# Swapping side chains on a minibinder for an Hsp90 activator homologue

The target was the Activator of Hsp90 ATPase homologue 1/2-like C-terminal domain-containing protein from Pseudonocardiaceae.

Target sequence: MVDTSRKLQASKVIGAPADKIFELLSDPKRHADLDDAGMLRGPEGDAPPIGGIGQVFTMNMHQDALGDYRMVNTVTAYQPASRIGWAPAMDPTCDLASKLGDMDASGHTFTYDLAEEDGGTRVTQTYEWMSVHDEEFLKLFPVVSEKDLNATLDKIESAVS

Starting minibinder: NEEEEEQKKLAKAIAQAMSGNPNFNEDDVPENKIELLRELIRKRLKARGKTDEEIEEVLKKFQ

Folding the sequences together gives this model.
């Protein structure tokens, strides 16, 4: 019902070249470095570097309260050294998905924009939920906060420094 | 109440899983969003033919 802005952003200037930051973000094997909680357990399978829109990479996940599950990420944005993003969704074949009645937590995206400027690269993370149309599900958004987005930016800085 | 705290922890963990974000601060999840999430789960499970007892088991017991 309420059609407010369905976008949340955080931005930070990181003292590294844009292509180094892009290389980190385009490598699913390095995404666990962006997480202190131990929730990301590494990508499923070969997990080649992200090379274009529509590529899928699956991330093994763990939370003590939920056990193991998987998130399937579909690349939604890809411009070398300047833009990369994906849409997460829960893997419907994992046990957790079945226990939750095949709850589809989809329709939201994370996108990173990289712009070189004096002092480094401005990295902007945008969280959008434009494709979430179920009124009950929409009431949960934003599921993450600006503080959560900034925490990821801080981890990106640490990983490229 | 120990059971209520366990249900809140479960709801927060589900919200974090739904976000797909590697950094999720569960202390920032408002109480009303937890209750909305629980209602969403109930609705989806009921639509899939689960009994009230089966639904409460899901909301009580995640391992």
């Amino acid at each position: 019902m309420v059609d407010t802005s369905r976008k949340l952003q955080a931005s930070k200037v990181i003292g590294a070249p844009a292509d180094k930051i892009f290389e980190l973000l385009s490598d699913p094997k390095r995404h666990a470095d962006l997480d202190d909680a131990g929730m990301l357990r590494g990508p499923e399978g070969d997990a080649p570097p992200i090379g274009g829109i529509g590529q899928v990479f699956t991330m093994n996940m763990h939370q003590d309260a939920l056990g193991d599950y998987r998130m399937v990420n579909t690349v939604t944005a890809y411009q070398p050294a300047s833009r990369i993003g994906w849409a997460p969704a829960m893997d419907p074949t994992c046990d957790l998905a079945s226990k939750l009645g095949d709850m589809d937590a989809s329709g939201h995206t994370f996108t990173y924009d990289l712009a070189e400027e004096d002092g480094g690269t401005r990295v902007t993370q945008t969280y959008e939920w434009m494709s979430v149309h179920d009124e009950e599900f929409l009431k949960l958004f934003p599921v993450v906060s600006e503080k959560d987005l900034n925490a990821t930016l801080d981890k990106i800085e640490s990983a490229v420094s | 109440n120990e059971e209520e705290e366990e249900q809140k922890k479960l709801a927060k963990a589900i919200a974090q899983a739904m976000s797909g974000n590697p950094n999720f601060n569960e202390d920032d999840v408002p109480e009303n969003k937890i209750e909305l999430l629980r209602e969403l789960i109930r609705k989806r499970l009921k639509a899939r033919g689960k009994t009230d007892e089966e639904i409460e088991e899901v909301l009580k017991k995640f391992q």

All structures and binding effects here are model predictions, and experiments might tell a different story.

## A13H+Q63N

Binder Ala13, in helix 1, touched target Leu66 and hydrogen-bonded through its backbone to target Gln63. The binder's own terminal Gln63 shared a backbone hydrogen bond with target Gly67.

The mutant ranked about level with the starting design, which remained the reference, the design to beat. His13 bonded to target Gln63, binder Asn63 found no lasting partner, and the pose shifted, apparently trading old contacts for comparable ones.

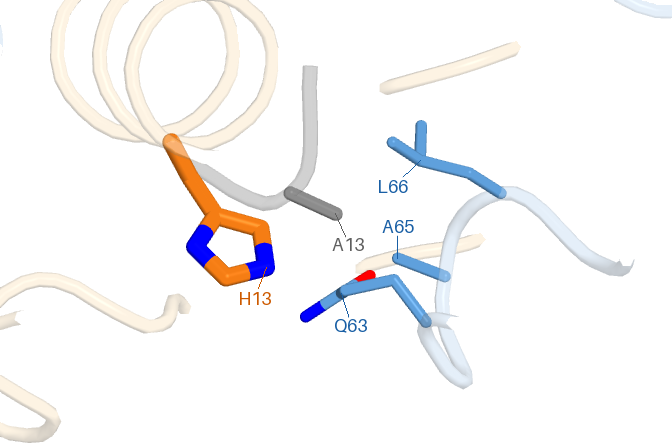
A13H near target Gln63, Ala65 and Leu66, with the old side chain gray, the new one orange and target residues blue. These views use one predicted model apiece and draw its polar contacts as dashes; the text follows the consensus of the predictions, so the two can differ.

## A17G+K43R

Binder Ala17, in helix 1, rested against target Tyr69, while Lys43 in helix 2 grazed target Glu136. The mutant ranked worse and was dropped. It could not be placed reliably on the target. Glycine removes a packing methyl group and tends to loosen helices, a plausible cause, though K43R may have contributed.

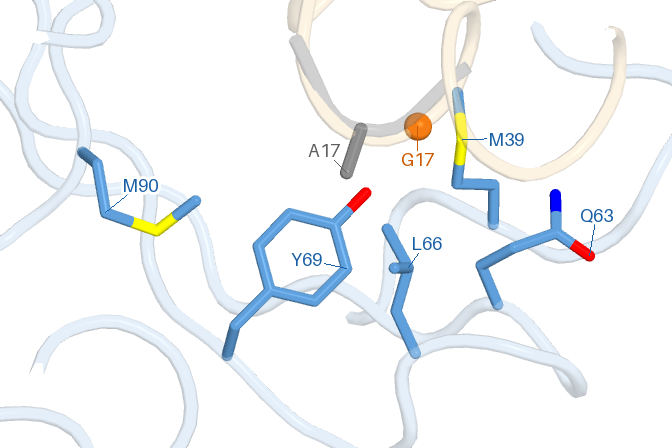
A17G near target Met39, Tyr69 and Met90.

## A13I+L36F

Binder Ala13 lay against target Leu66, and Leu36 in helix 2 against target Lys139. These swaps were predicted to destabilize the complex and were discarded. Both added bulk, but no dependable pose emerged to show whether either caused crowding.

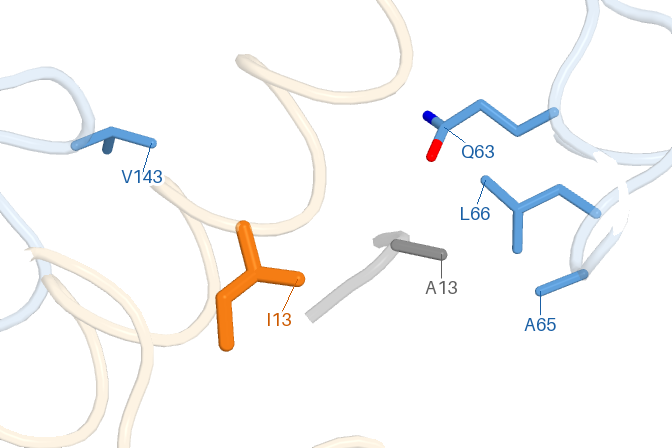
A13I, laid onto the earlier design's pose, near target Gln63, Ala65 and Leu66.

## A13Q+I14W

Neighbors on the binder's first helix, Ala13 and Ile14 touched target Leu66 and Leu100, respectively. The mutant was inferior by the score, so the reference stood. Its placement was uncertain. Tryptophan may have outgrown isoleucine's space, although its effect was not isolated.

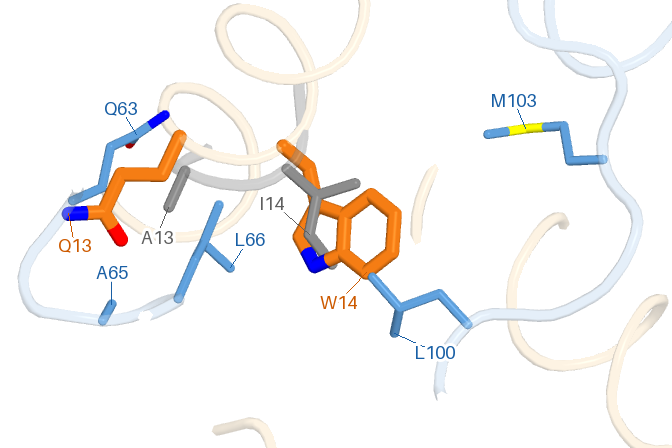
A13Q+I14W near target Gln63, Leu66, Leu100 and Met103.

## M18L+R48K

Binder Met18, in helix 1, nestled among target Met103, Ala105 and Phe137. Arg48, in helix 2, touched target Gly101 and formed a salt bridge with target Asp102.

The mutant ranked better and became the reference. Lys48 preserved both contacts, while Leu18 kept target Met103 and Ala105 but lost Phe137. Leucine's lower flexibility might suit this greasy patch, but the contacts did not explain the gain.

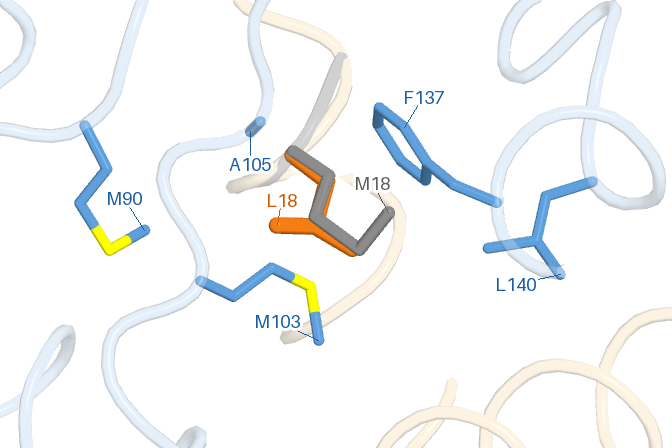
M18L near target Met103, Ala105 and Phe137.

## Q16V+N25Y

Binder Gln16, in helix 1, touched target Met39 and Gln63. Asn25, in the following loop, touched target Lys147 and bonded through its backbone to target Asp148.

The pair was predicted to be harmless but brought no advantage and was not kept. Val16 retained the same partners. Tyr25 lost the hydrogen bond but spread across target Lys147, Asp148 and Ala151, perhaps an even exchange.

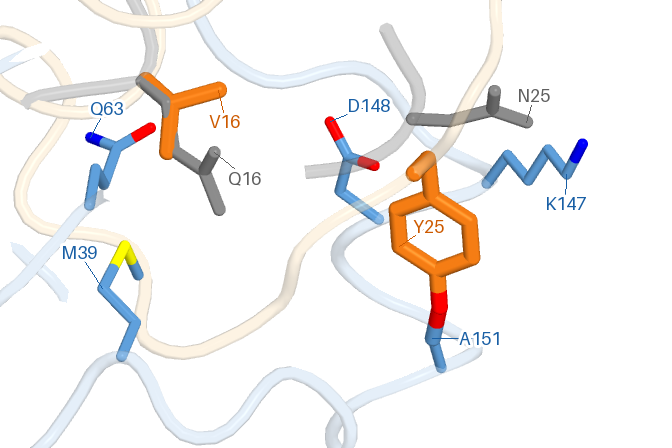
Q16V+N25Y near target Met39, Gln63, Lys147, Asp148 and Ala151.

## E54Q+Q63N

In the reference, neither binder Glu54, in helix 3, nor binder Gln63 held on to the target consistently. These swaps were expected to help, and both were carried forward.

Asn63 now bonded to the backbone of target Asp64 and settled against target Leu66 and Gly67. The shorter amide may have fitted this loop better here, although it had not engaged alongside A13H. Gln54 made no stable contact, but removing its charge could also have mattered.

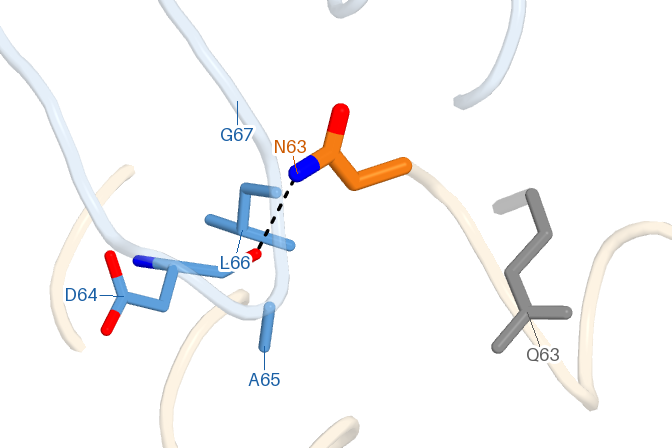
Q63N near target Asp64, Leu66 and Gly67.

## Q16K+E39R

Binder Gln16 leaned on target Met39 and Gln63, whereas Glu39 in helix 2 had no regular partner. Predicted to stabilize the complex, this mutant became the reference.

Lys16 kept both contacts, and Arg39 formed a salt bridge with target Glu136. Another bridge appeared between binder Asp28 and target Lys147. Better charge matching was a likely reason, though neither swap was tested alone.

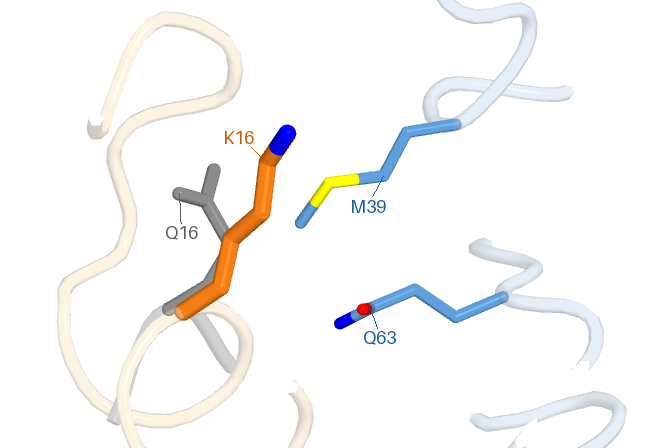
Q16K near target Met39 and Gln63.

## F24L

Phe24, in the binder's loop after helix 1, covered target Val143 and Val144. The mutant was superior by the score and took over as the reference.

Leu24 held both valines and also touched target Asp148. Binder Val29 reached target Val143, and the backbones of binder Leu18 and Ser19 bonded to target His108, while some other contacts lapsed. A smaller hydrophobic side chain probably let the loop settle more snugly.

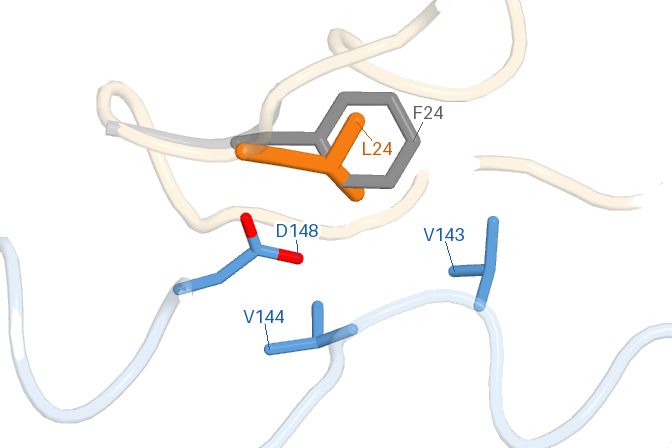
F24L near target Val143, Val144 and Asp148.

## A13H+N21D

Binder Ala13 still met target Gln63 and Leu66, while the binder's loop residue Asn21 lay against target Phe110 and Val144. The mutant ranked far worse and was rejected.

His13 bonded to target Gln63 and touched target Ala65, but lost alanine's backbone bond. Asp21 kept its packing while bringing a negative charge near target Asp148. Repulsion may have contributed in this combination.

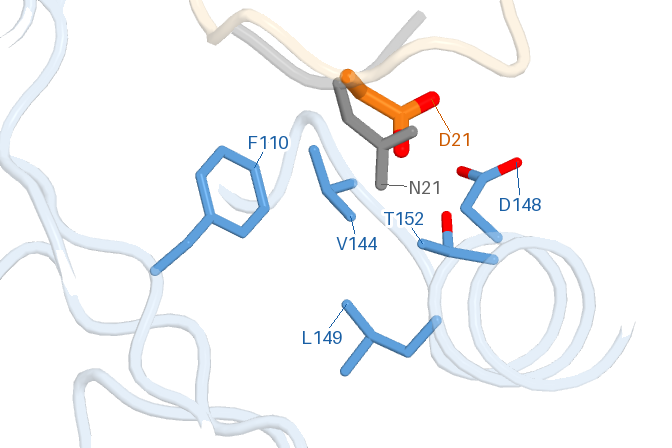
N21D near target Phe110, Val144 and Asp148.

## L24W+L36I

Binder Leu24 contacted target Val143, Val144 and Asp148, and binder Leu36 contacted target Lys139 and Leu140. The swaps were predicted to be very harmful, so both leucines stayed.

Ile36 kept its partners, while Trp24 touched target Val144 and bonded to the backbone of target Val143. Binder Ser19 lost its hydrogen bond and binder Asp28 its salt bridge, suggesting that the large ring disturbed the loop.

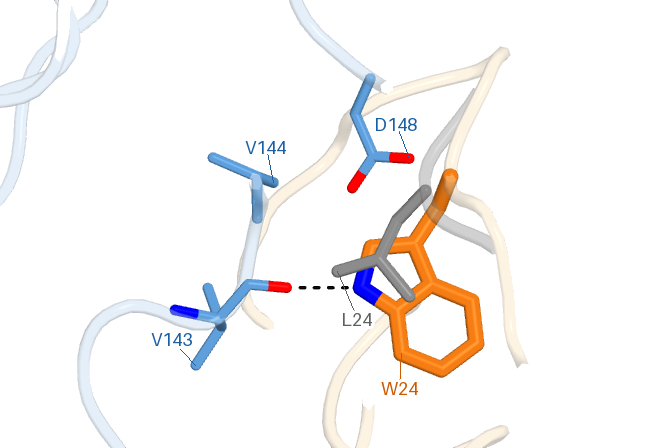
L24W near target Val143, Val144 and Asp148.

## N21D+V58H

Binder Asn21 sat against target Phe110 and Val144, and Val58 in helix 3 against target Lys99. The mutant ranked about the same, leaving the reference unchanged.

Both positions kept their packing, His58 added a bond to the backbone of target Lys99, and binder Arg44 formed a salt bridge with target Asp134. Either these gains offset a cost of Asp21, or aspartate cost little here.

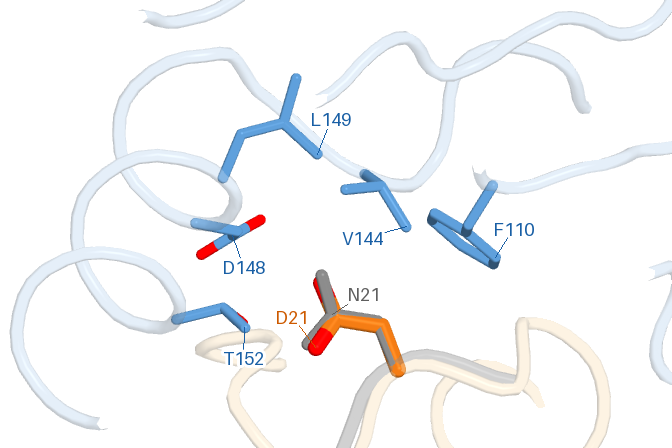
N21D near target Phe110, Val144 and Thr152.

## K16M+K48M

Binder Lys16 touched target Met39, and binder Lys48 paired with target Asp102. The swaps were expected to hurt badly and were discarded. No trustworthy pose was found. Methionine cannot form the salt bridge, and removing two positive charges may have weakened the predicted attraction to this acidic target.

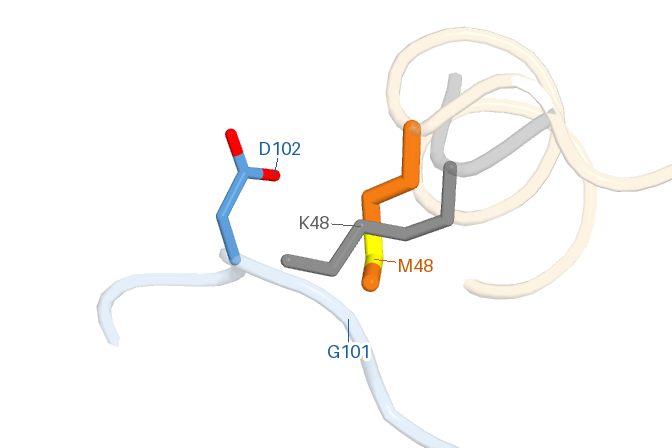
K48M near target Gly101 and Asp102.

## A13H

This single swap replaced binder Ala13, beside target Gln63 and Leu66. It was predicted to be neutral, and alanine stayed. His13 preserved the original contacts, adding a hydrogen bond to target Gln63 and packing with target Ala65. Extra contacts thus did not guarantee improvement, and histidine alone could not explain the steep drop with A13H+N21D.

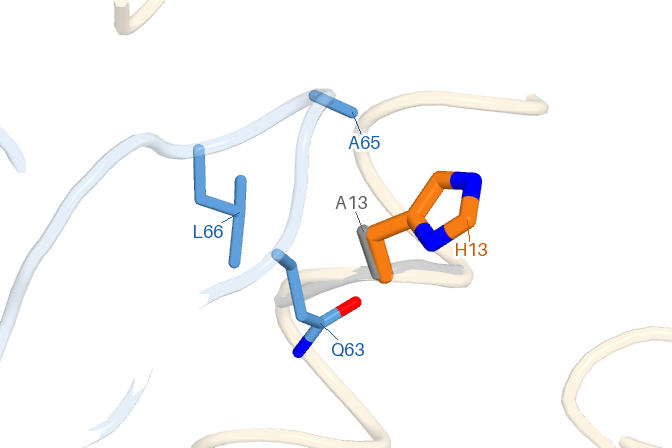
A13H near target Gln63, Ala65 and Leu66.

## L24H+K33V

Binder Leu24 covered target Val143 and Val144, while Lys33 in helix 2 hydrogen-bonded to the backbone of target Leu140, Phe141 and Pro142. Far inferior by the score, the mutant was dropped. Its pose was unresolved, but valine's side chain cannot make those bonds and histidine is more polar than leucine, so either swap could have hurt.

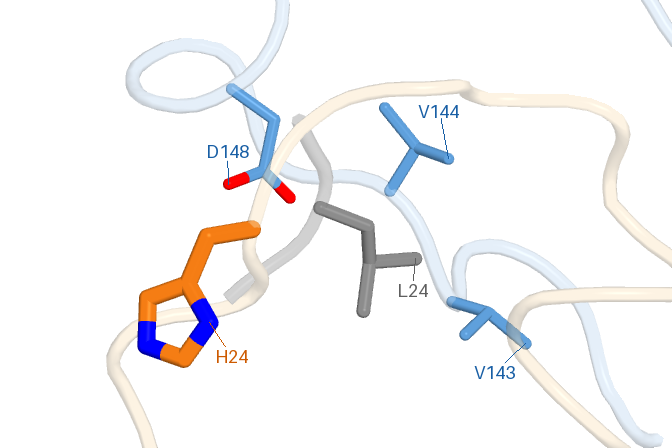
L24H near target Val143, Val144 and Asp148.

## I41V+R44G

On the binder's second helix, Ile41 touched target Leu100. Binder Arg44 bonded to the backbone of target Gly101 and Asp102 and lay along target Met103.

The swaps were predicted to destabilize the complex greatly and were not kept. Val41 and Gly44 only brushed the target, and binder Leu45 and Lys48 lost packing too. Shortening both side chains probably loosened the hold on this stretch.

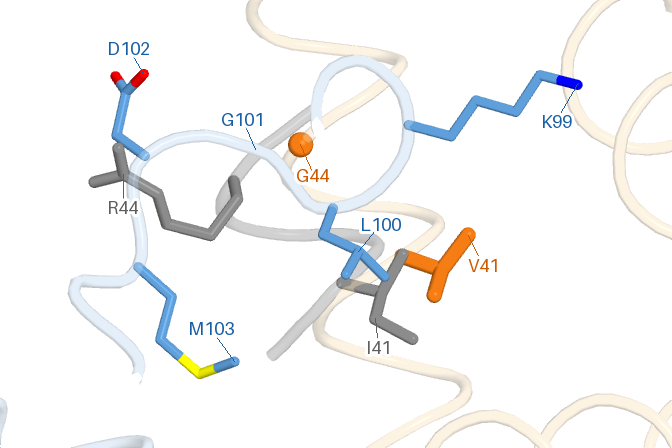
I41V+R44G near target Leu100, Gly101, Asp102 and Met103.

## L10Y

Binder Leu10, in helix 1, touched target Ala65. The mutant ranked worse, so leucine remained. Tyr10 met target Leu66 instead, while binder Phe62 and Asn63 lost their hydrogen bonds to target Lys99 and Asp64. The larger ring may have nudged the binder's tail aside.

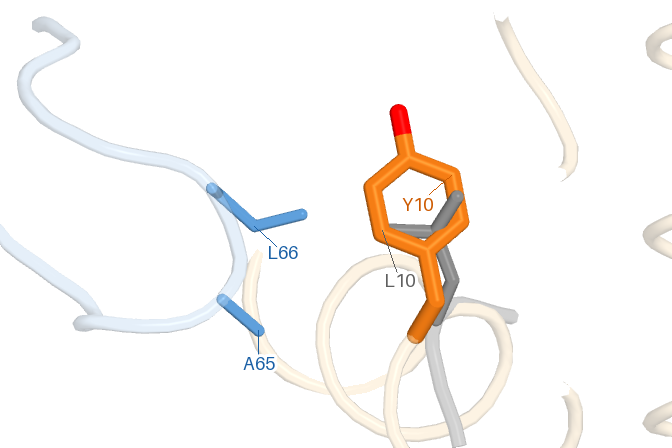
L10Y near target Ala65 and Leu66.

## L24H+K43N

Binder Leu24 rested on target Val143 and Val144, while binder Lys43 scarcely reached target Glu136. The pair was predicted to be strongly harmful and was rejected.

His24 bonded to target Asp148 but left both valines, binder Val29 lost target Val143, and Asn43 had no lasting contact. Lost hydrophobic packing seemed the likeliest cause, though L24H was never tested alone.

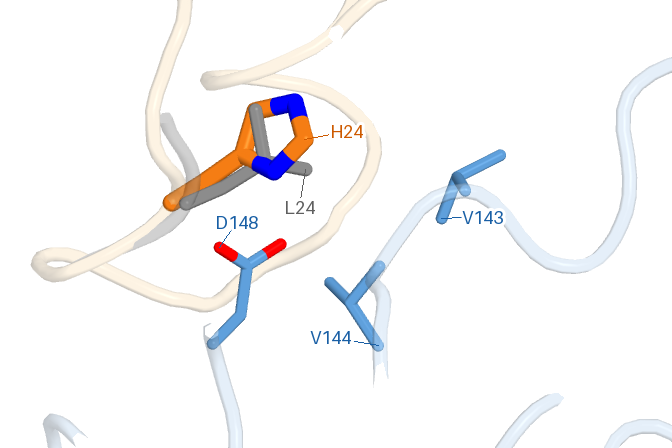
L24H beside target Val143, Val144 and Asp148.

## What this target wants from a binder

The best design carried Q16K+M18L+F24L+E39R+R48K+E54Q+Q63N. It ranked far better than the start, with a confidently predicted interface.

Final sequence: NEEEEEQKKLAKAIAKALSGNPNLNEDDVPENKIELLRRLIRKRLKAKGKTDEQIEEVLKKFN

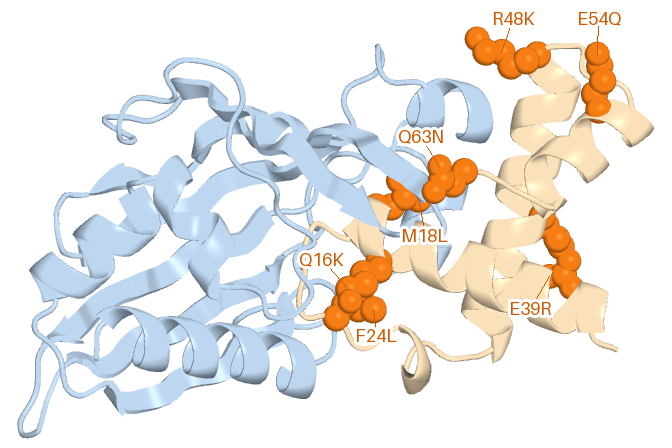
The final complex, with the target pale blue, the binder pale orange and side chains that differ from the start as orange spheres.

The predictions favored a medium-sized hydrophobic side chain at binder position 24, against target Val143 and Val144. Leucine there was the only gain traced to a single swap. On helix 1, they favored nonpolar packing from Leu10, Ile14, Ala17 and Leu18, while position 13 accepted alanine or histidine.

Around that packing, the preferred binder had long, positive side chains on helix 2: Lys33 and Arg44 for the target's backbone, Arg39 for target Glu136 and Lys48 for target Asp102. At its tail, Phe62 met target Leu66, Leu96 and Leu100, and the short amide of Asn63 reached the backbone of target Asp64.

The predictions disfavored tyrosine at binder position 10. Less certainly, because the swaps came in pairs, they argued against tryptophan or histidine at 24, tryptophan at 14, glycine at 17, combining His13 with Asp21, and stripping the positive side chains from 33, 44 or 48.